Target, a putative pre-16S rRNA nuclease from the Microgenomates group: MKQYLCIDYGTVRVGTAMNIETFAEPLAVFPTDRATENIQALIQTRKVDVVLIGIPDGRIAEQARMFLSTLQSFSYTHPVKWVEVDESLSSVEAHRMKKMKRGDKKIDAIAAALLLQEYLDTLPKD

Starting design, a 72-residue minibinder: HLSPEEERRARNRKRVKILFKQMAATLRMIALLKKVRSESSSGSNRENLKELIEAQKRRYIGYAEEAASLMQ

The two are predicted to dock like this:
């Protein structure tokens, strides 16, 4: 099974999740202004094969794509595939997480895990 | 050396192991959602988290039903 990293981009915090086999687990949450460095390190040290990023609707989409472009500009010792996920295609569960007030940082990582799980569920079963 | 029936049983055992791991992961997510819900003072967040917990329970049941069917 390939290693997937899912990024839930926000203007204040960025949530992350990774797969264990076919299921998604919340991973870490970073302040957005320090997230590119930390996520670059995750991609490198965890040998991430596929990076997913949820692209929100509206005004934040450009910021999320700029964030993605910065991550793509780094050099990695292994191939990385980049996938944009349209959040309008997300499950009711992932959408529900997006509406919640974000007082607990765990909510950001849970949101990334729900988005990742939805993506993993679309992959062919072996 | 393996017959078609033996190959099917071996595939089923492998799938059942994966399903048990998926069930365990679902229980961990339910526990995490319950913890976050217990700490939330927002009525709308608490209702959203309740619905997420129920969705995870449905996933768990689906995995368990598939595992049971493969173990027959």
């Amino acid at each position: 099974m390939k290693q997937y990293l899912c990024i839930d981009y926000g203007t204040v915090r960025v949530g992350t999740a990774m797969n264990i086999e076919t299921f998604a687990e919340p991973l870490a949450v970073f302040p957005t202004d320090r997230a590119t460095e930390n996520i670059q390190a995750l991609i490198q040290t965890r040998k991430v094969d596929v990076v997913l990023i949820g692209i929100p609707d509206g005004r934040i989409a450009e910021q999320a794509r700029m964030f993605l472009s910065t991550l793509q500009s780094f050099s990695y010792t292994h191939p990385v595939k980049w996938v944009e996920v349209d959040e309008s295609l997300s499950s009711v569960e992932a959408h529900r997480m997006k509406k919640m007030k974000r007082g607990d940082k765990k909510i950001d990582a849970i949101a990334a895990a729900l988005l990742l799980q939805e993506y993993l569920d679309t992959l062919p079963k072996d | 050396h393996l017959s078609p029936e033996e190959e099917r049983r071996a595939r089923n055992r492998k799938r059942v192991k994966i399903l048990f791991k998926q069930m365990a992961a679902t229980l961990r997510m339910i526990a995490l959602l319950k913890k976050v819900r217990s700490e939330s003072s927002s009525g709308s967040n608490r209702e959203n988290l309740k619905e997420l917990i129920e969705a995870q329970k449905r996933r768990y049941i689906g995995y368990a039903e598939e595992a049971a069917s493969l173990m027959q």

Every structure here is a computer prediction, and every effect on binding is judged from the modelled interface rather than measured.

## Positions 48 and 55

N48->K + A55->I is predicted to be neutral, so the starting design remains the current lead. In the binder's second helix, N48 hydrogen-bonds to target R96 and rests against M100, whereas lysine only grazes them. Isoleucine at 55 meets target E93, as alanine did. Elsewhere, new packing on target E21, F23 and K106 may offset lost polar contacts, including the salt bridge from binder K21 to target E21.

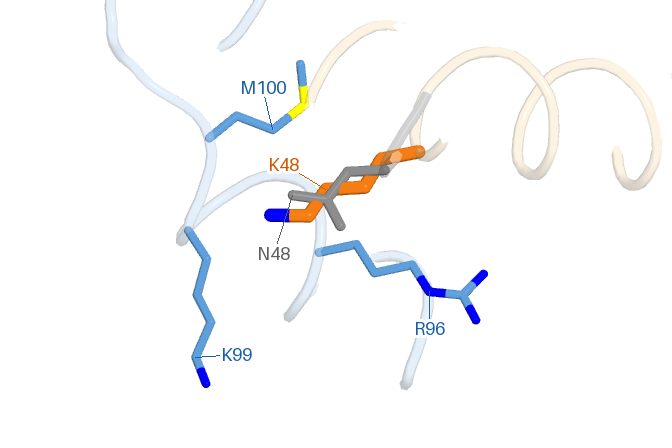
N48->K beside target R96, K99 and M100, with the old side chain in gray, the new one in orange and target residues in blue. These views use one predicted model apiece and draw its polar contacts as dashes; the text goes by what most predictions agree on, which may be fewer bonds.

## Positions 33, 45 and 52

Predicted affinity falls sharply with L33->I + N45->R + L52->M, and the binder can no longer be placed reliably. In the current lead, L33 on the first helix touches target I110. On the second, N45 sits against target M100 and K101, and L52 against E93, R96 and M97. Reshaping both leucines may spoil the fit, and arginine near target K101 could be repelled, but the effects can't be separated.

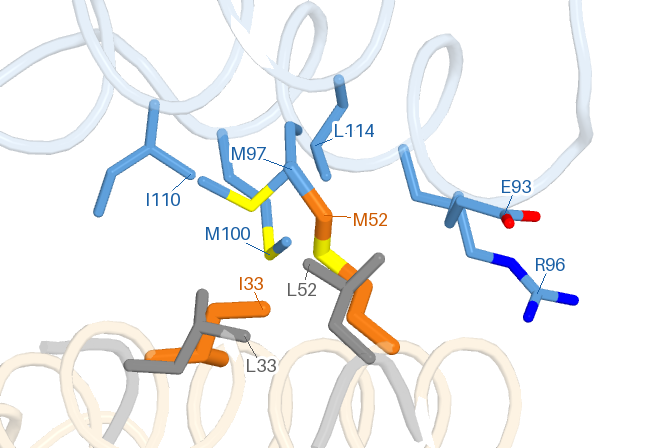
L52->M and L33->I with target E93, R96, M97, M100, I110 and L114.

## Positions 21, 28 and 36

K21->E + R28->Q + V36->Y is predicted to be strongly deleterious, with no dependable binding mode. Binder K21 and R28 form salt bridges from the first helix to target E21 and E25, and the variant reverses one charge and removes the other. Tyrosine also adds considerable bulk where valine fits against target K106 and I107.

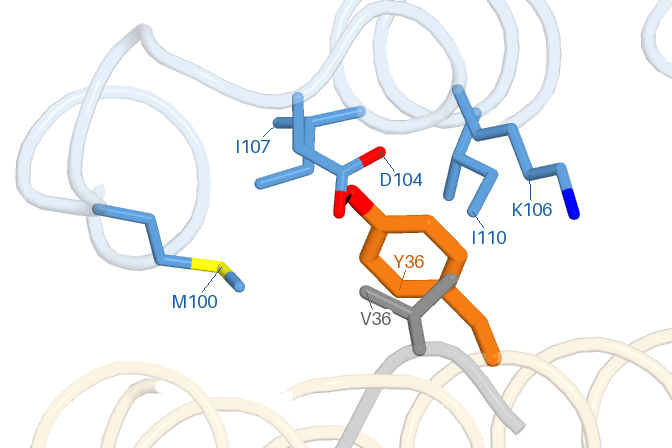
V36->Y among target M100, D104, K106, I107 and I110.

## Positions 18, 39 and 45

With I18->R + E39->R + N45->W, predicted affinity falls and the binder docks differently. The tryptophan leaves N45's partners, target M100 and K101, for P26, K106, A109 and I110. Binder E39 sat near the like-charged target D104, but arginine lands on F23 instead of pairing with it. Position 18 loses its faint touch on target E21 and T22.

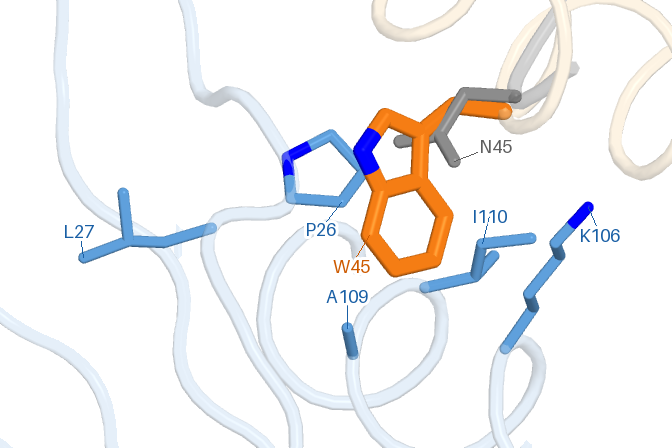
N45->W near target P26, L27, K106, A109 and I110, with the old binder overlaid on the new pose.

## Positions 18 and 36

The pair I18->L + V36->F is predicted to be deleterious. Leucine settles more closely on target E21 and T22, and phenylalanine adds target I110 to valine's partners, K106 and I107. Binder Q56 and R59 also gain polar contacts with target E93. These gains don't explain the outcome, a reminder that more contact need not mean a better design.

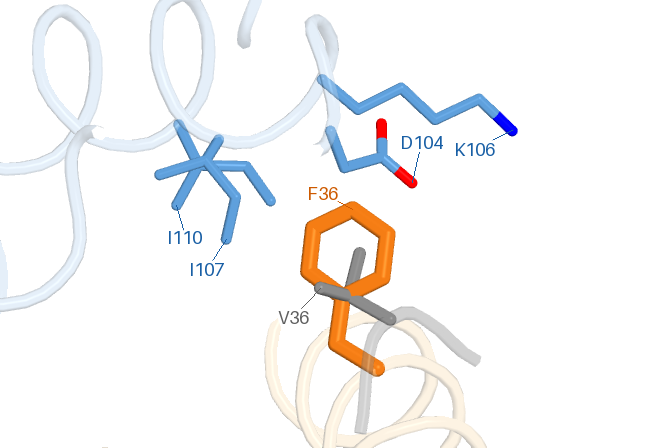
V36->F with target D104, K106, I107 and I110.

## Positions 22 and 33

Q22->M + L33->K brings a large drop in predicted affinity, and the model finds no convincing complex. Binder Q22 hydrogen-bonds to target T22 while lying against F23, and methionine is poorly suited to keeping that bond. Lysine puts a charge where leucine covered the hydrophobic target I110. Either mismatch could be responsible.

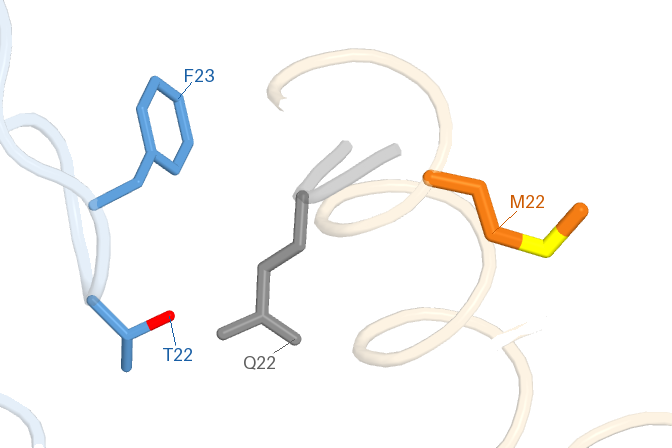
Q22->M beside target T22 and F23, with the variant overlaid on the earlier design's pose.

## Positions 22 and 61

Q22->N + I61->D is predicted to be strongly beneficial, and this variant becomes the current lead. Asparagine keeps the hydrogen bond to target T22 and the contact with F23 using a shorter side chain. Nearby, binder T26 and M29 now meet target F23, and I18 meets target E21, suggesting that the first helix sits more snugly. Position 61 makes no lasting target contact before or after, though it could act through the binder's own fold, so neither mutation can take sole credit.

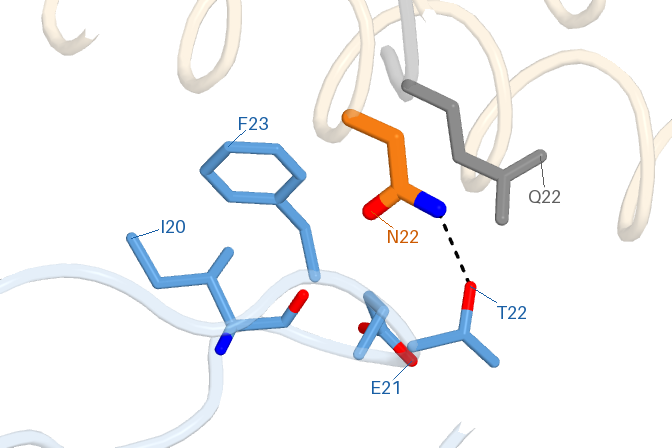
Q22->N with target I20, E21, T22 and F23.

## Positions 22, 59 and 63

Predicted affinity falls for N22->S + R59->Y + Y63->L. All three original residues touch target F23, with N22 also bonding to T22, and R59 reaching Q117 and forming a salt bridge with D121. The binder adopts another orientation in which none of the replacements holds a contact. Disturbing the cluster around the target's phenylalanine is a plausible cause.

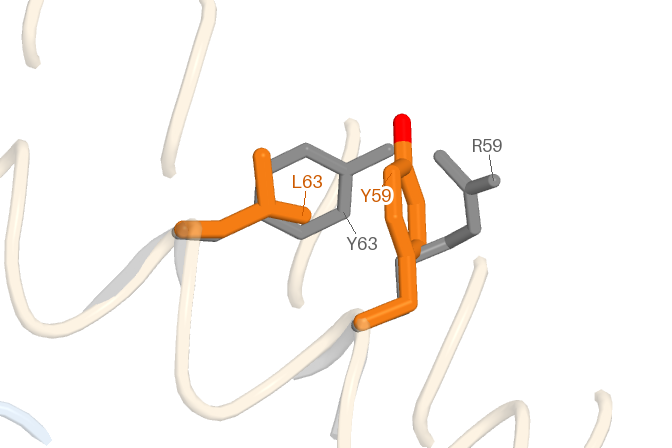
R59->Y and Y63->L, with the old binder overlaid on the new pose and no target residue near enough to draw.

## Positions 49 and 59

L49->M + R59->W is predicted to be highly deleterious. Methionine loses leucine's contact with target M100, and tryptophan keeps none of arginine's contacts with F23, Q117 or D121. The binder shifts, and its I18 and T26 lift off target E21 and F23. An aromatic ring offers bulk, but it cannot supply the positive charge that complements target D121.

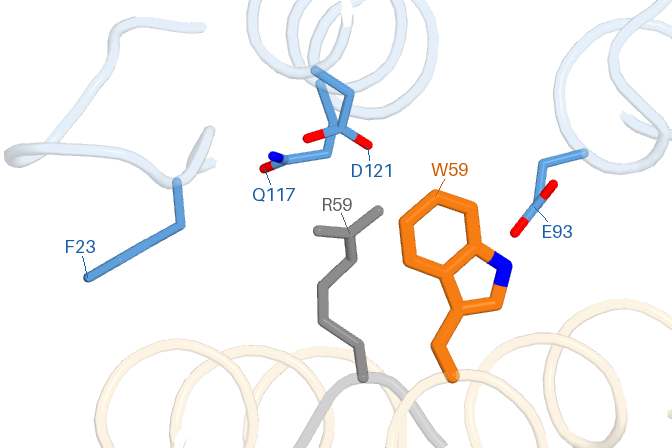
R59->W with target F23, E93, Q117 and D121.

## Positions 29, 36 and 39

The combination M29->L + V36->N + E39->N lowers predicted affinity. In the current lead, M29 lies on target F23 and P26, and V36 on K106 and I107. The variant binds in another arrangement, with all three new residues out of steady contact. Removing the negative charge near target D104 looks sensible, but any benefit may be outweighed by the lost hydrophobic packing.

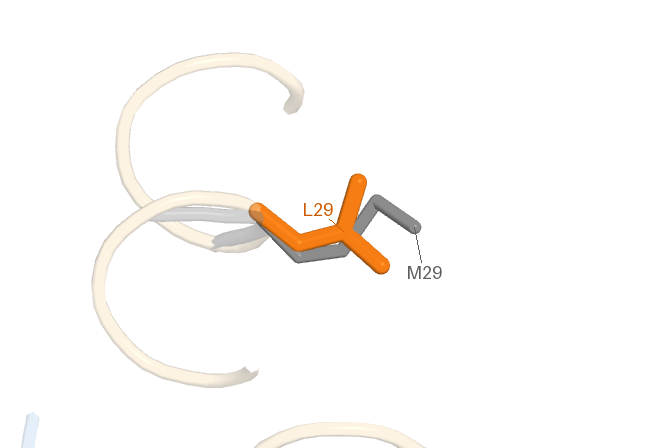
M29->L, with the old binder overlaid on the new pose and no target residue within drawing range.

## Positions 21, 52 and 66

K21->E + L52->W + E66->K sends predicted affinity steeply down, leaving the binder's placement uncertain. Glutamate at binder position 21 again replaces the partner of target E21 with a like charge, and lysine at 66 introduces a like charge near target K125. Tryptophan may also be too large for the space leucine fills between target E93, M97 and L114.

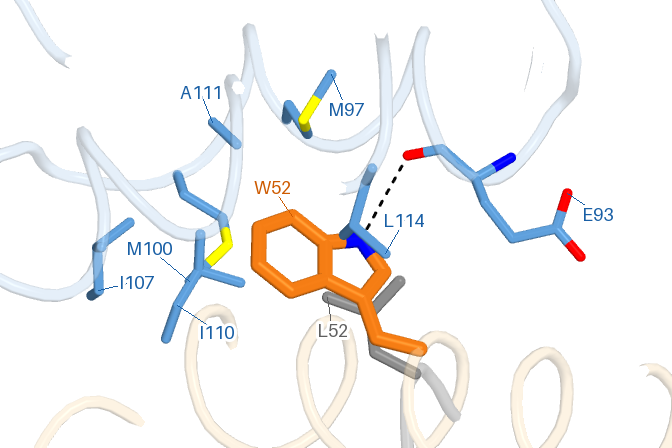
L52->W among target E93, M97, M100, I107, I110, A111 and L114.

## Positions 15, 42 and 48

Predicted affinity rises with R15->Q + S42->D + N48->A, making this the current lead. Glutamine removes a positive charge near target K125, and aspartate in the loop between the binder's helices forms a salt bridge with target K101. Alanine keeps the contact with target M100 but lets go of R96, which now pairs with binder E51. Better charge matching is a reasonable explanation, although no mutation is tested alone.

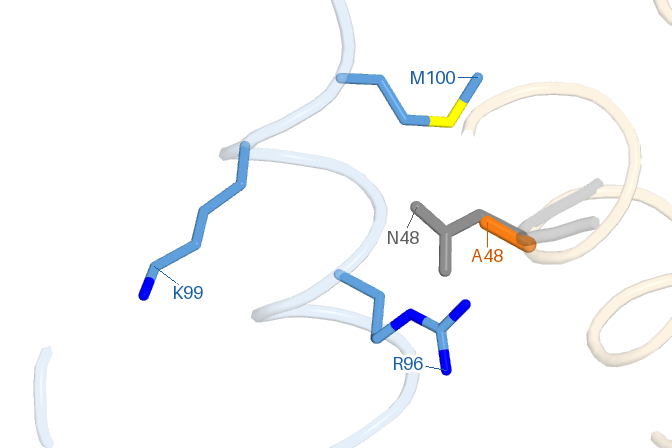
N48->A beside target R96, K99 and M100.

## Positions 22, 32 and 47

N22->E + L32->V + E47->Y is predicted to be severely deleterious, and the binder moves to a different pose. Glutamate keeps neither asparagine's hydrogen bonds to target T22 nor its contact with F23, perhaps because it brings negative charge close to target E21. The shorter valine loses leucine's hold on target P26, K106 and I110. Position 47 has no stable target contact in either design.

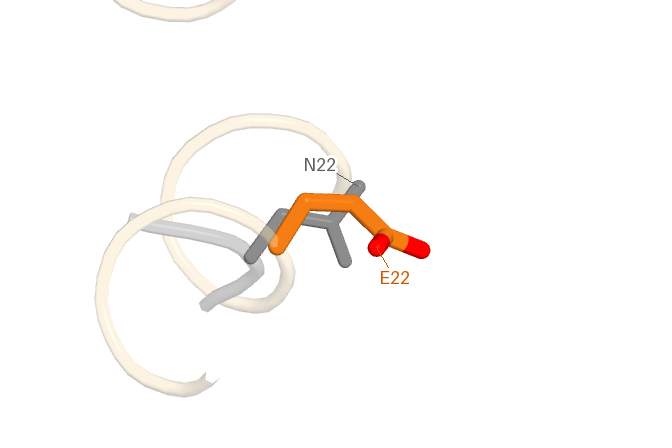
N22->E, with the old binder overlaid on the new pose and no target residue close enough to show.

## Positions 21, 55 and 66

For K21->H + A55->Y + E66->Y, predicted affinity falls. Histidine rests on target I20 and E21, and tyrosine at 55 leans on E93, but the salt bridges from binder K21 to target E21 and from binder E66 to target K125 are gone. Binder N22 and R59 also lose contact with target F23, and L32 with K106. The added ring contacts apparently don't compensate.

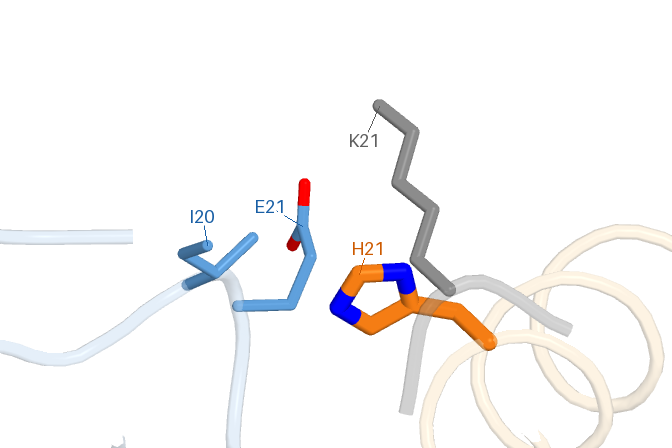
K21->H with target I20 and E21.

## Positions 22, 48 and 59

A large predicted loss of affinity follows N22->K + A48->Q + R59->Y. Glutamine gains a hydrogen bond to target R96, but the binder slides out of register. Lysine leaves target T22 and F23 and only brushes D121, while tyrosine trades arginine's contacts, including the D121 salt bridge, for a hydrogen bond to target E93. Binder K21 also loses target E21. The new bonds seem poor substitutes for the original anchors.

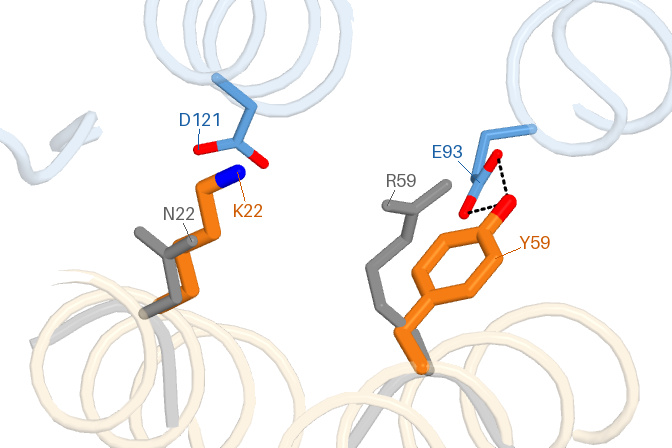
R59->Y and N22->K with target E93 and D121, the old binder overlaid on the new pose.

## Positions 15, 48 and 49

Q15->K + A48->L + L49->A is predicted to be strongly deleterious. Leucine at 48 touches target R96 as well as M100, but alanine at 49 no longer reaches M100, so the neighboring positions may not be interchangeable. Lysine at 15 loses a marginal contact with target K125. Binder E39 gains a salt bridge to target K106 as D42 loses its bridge to K101. These modest changes don't fully account for so large a fall.

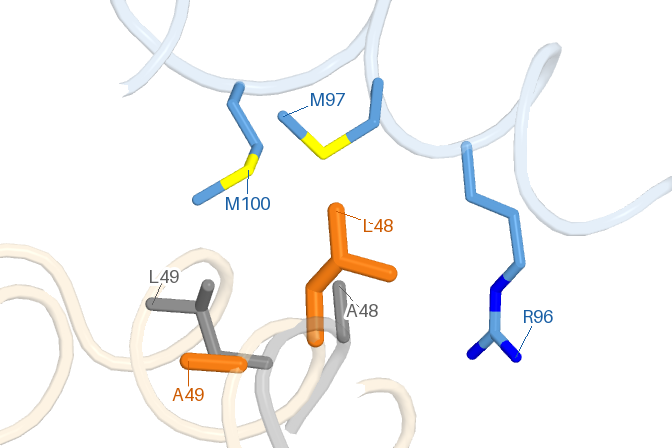
A48->L and L49->A with target R96, M97 and M100.

## Positions 22, 59 and 66

With N22->Y + R59->S + E66->W, predicted affinity drops heavily. The binder docks in another way, and none of the new side chains stays on the target. The variant gives up the hydrogen bonds to target T22, the salt bridges to D121 and K125, and packing on F23, probably removing too much of what orients the helices.

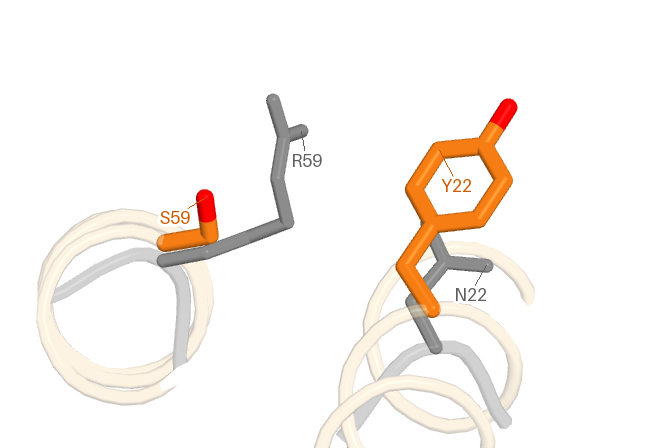
N22->Y and R59->S, with the old binder overlaid on the new pose and no target residue near enough to appear.

## Positions 22, 26 and 35

N22->Q + T26->A + K35->E leaves predicted affinity essentially unchanged, and the current lead stays. Glutamine preserves the hydrogen bonds to target T22, and both it and alanine still touch F23. Glutamate at 35 forms a new salt bridge with target K106, while those to target E21 and K101 disappear. Tolerating glutamine here suggests that the amide group matters more than its exact reach.

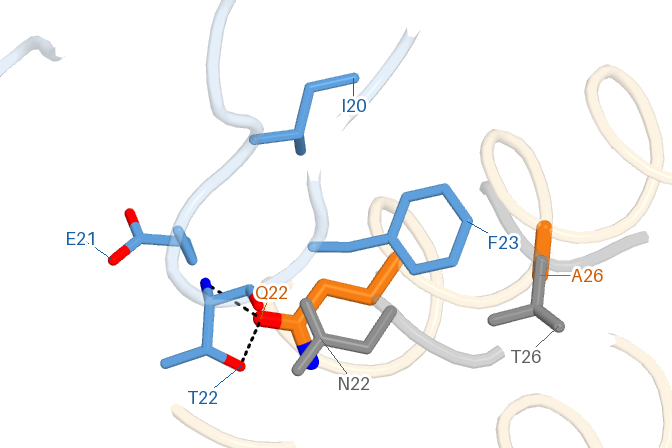
N22->Q and T26->A with target I20, E21, T22 and F23.

## Positions 24, 35 and 44

A24->P + K35->E + S44->E is predicted to be beneficial and is carried forward. Lysine at 35 had no lasting contact, whereas glutamate again pairs with target K106. Binder A25 gains contact with target I20, although D42 loses its salt bridge to K101. Positions 24 and 44 remain off the interface, and proline would normally be expected to disturb a helix. The K106 bridge may help, but it also appeared in the preceding neutral variant, so it can't be credited alone.

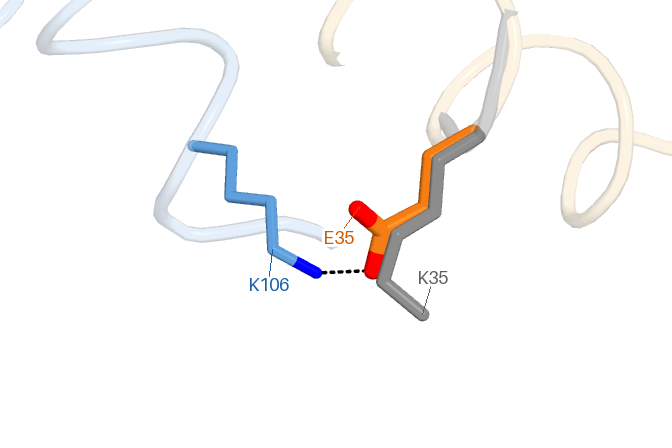
K35->E with target K106.

## What this target wants from a binder

That last variant is the best overall, with a confidently modelled interface and a large predicted gain over the start. It carries R15->Q + Q22->N + A24->P + K35->E + S42->D + S44->E + N48->A + I61->D.

Final design: HLSPEEERRARNRKQVKILFKNMPATLRMIALLKEVRSESSDGENREALKELIEAQKRRYDGYAEEAASLMQ

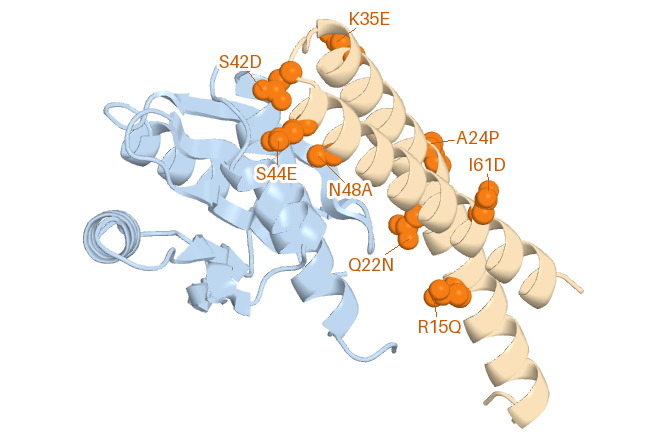
The whole final complex, with the target in pale blue, the binder in pale orange and side chains that differ from the start as orange spheres.

The predictions favor a binder that surrounds target F23, here using A25, T26, M29, R59 and Y63, with an amide at position 22 hydrogen-bonding to target T22. Asparagine and glutamine both serve, while every variant with another residue there fares worse.

They also favor medium-sized aliphatic side chains along the target's helices: binder L32 and L33 on target I110, V36 on K106 and I107, L49 on M100, and L52 on M97 and L114. Alanine is enough at binder position 48.

Around this core, the preferred designs match charges. Binder K21, R28 and R59 pair with target E21, E25 and D121, while binder E35, E51 and E66 pair with target K106, R96 and K125.

The predictions argue against replacing binder R59, reversing the charge at 21, putting aromatic rings at 36 or 52, shortening L32 or L49, and placing charged or polar residues at 33 or 36. Since every variant combines mutations, these are patterns across designs rather than isolated effects.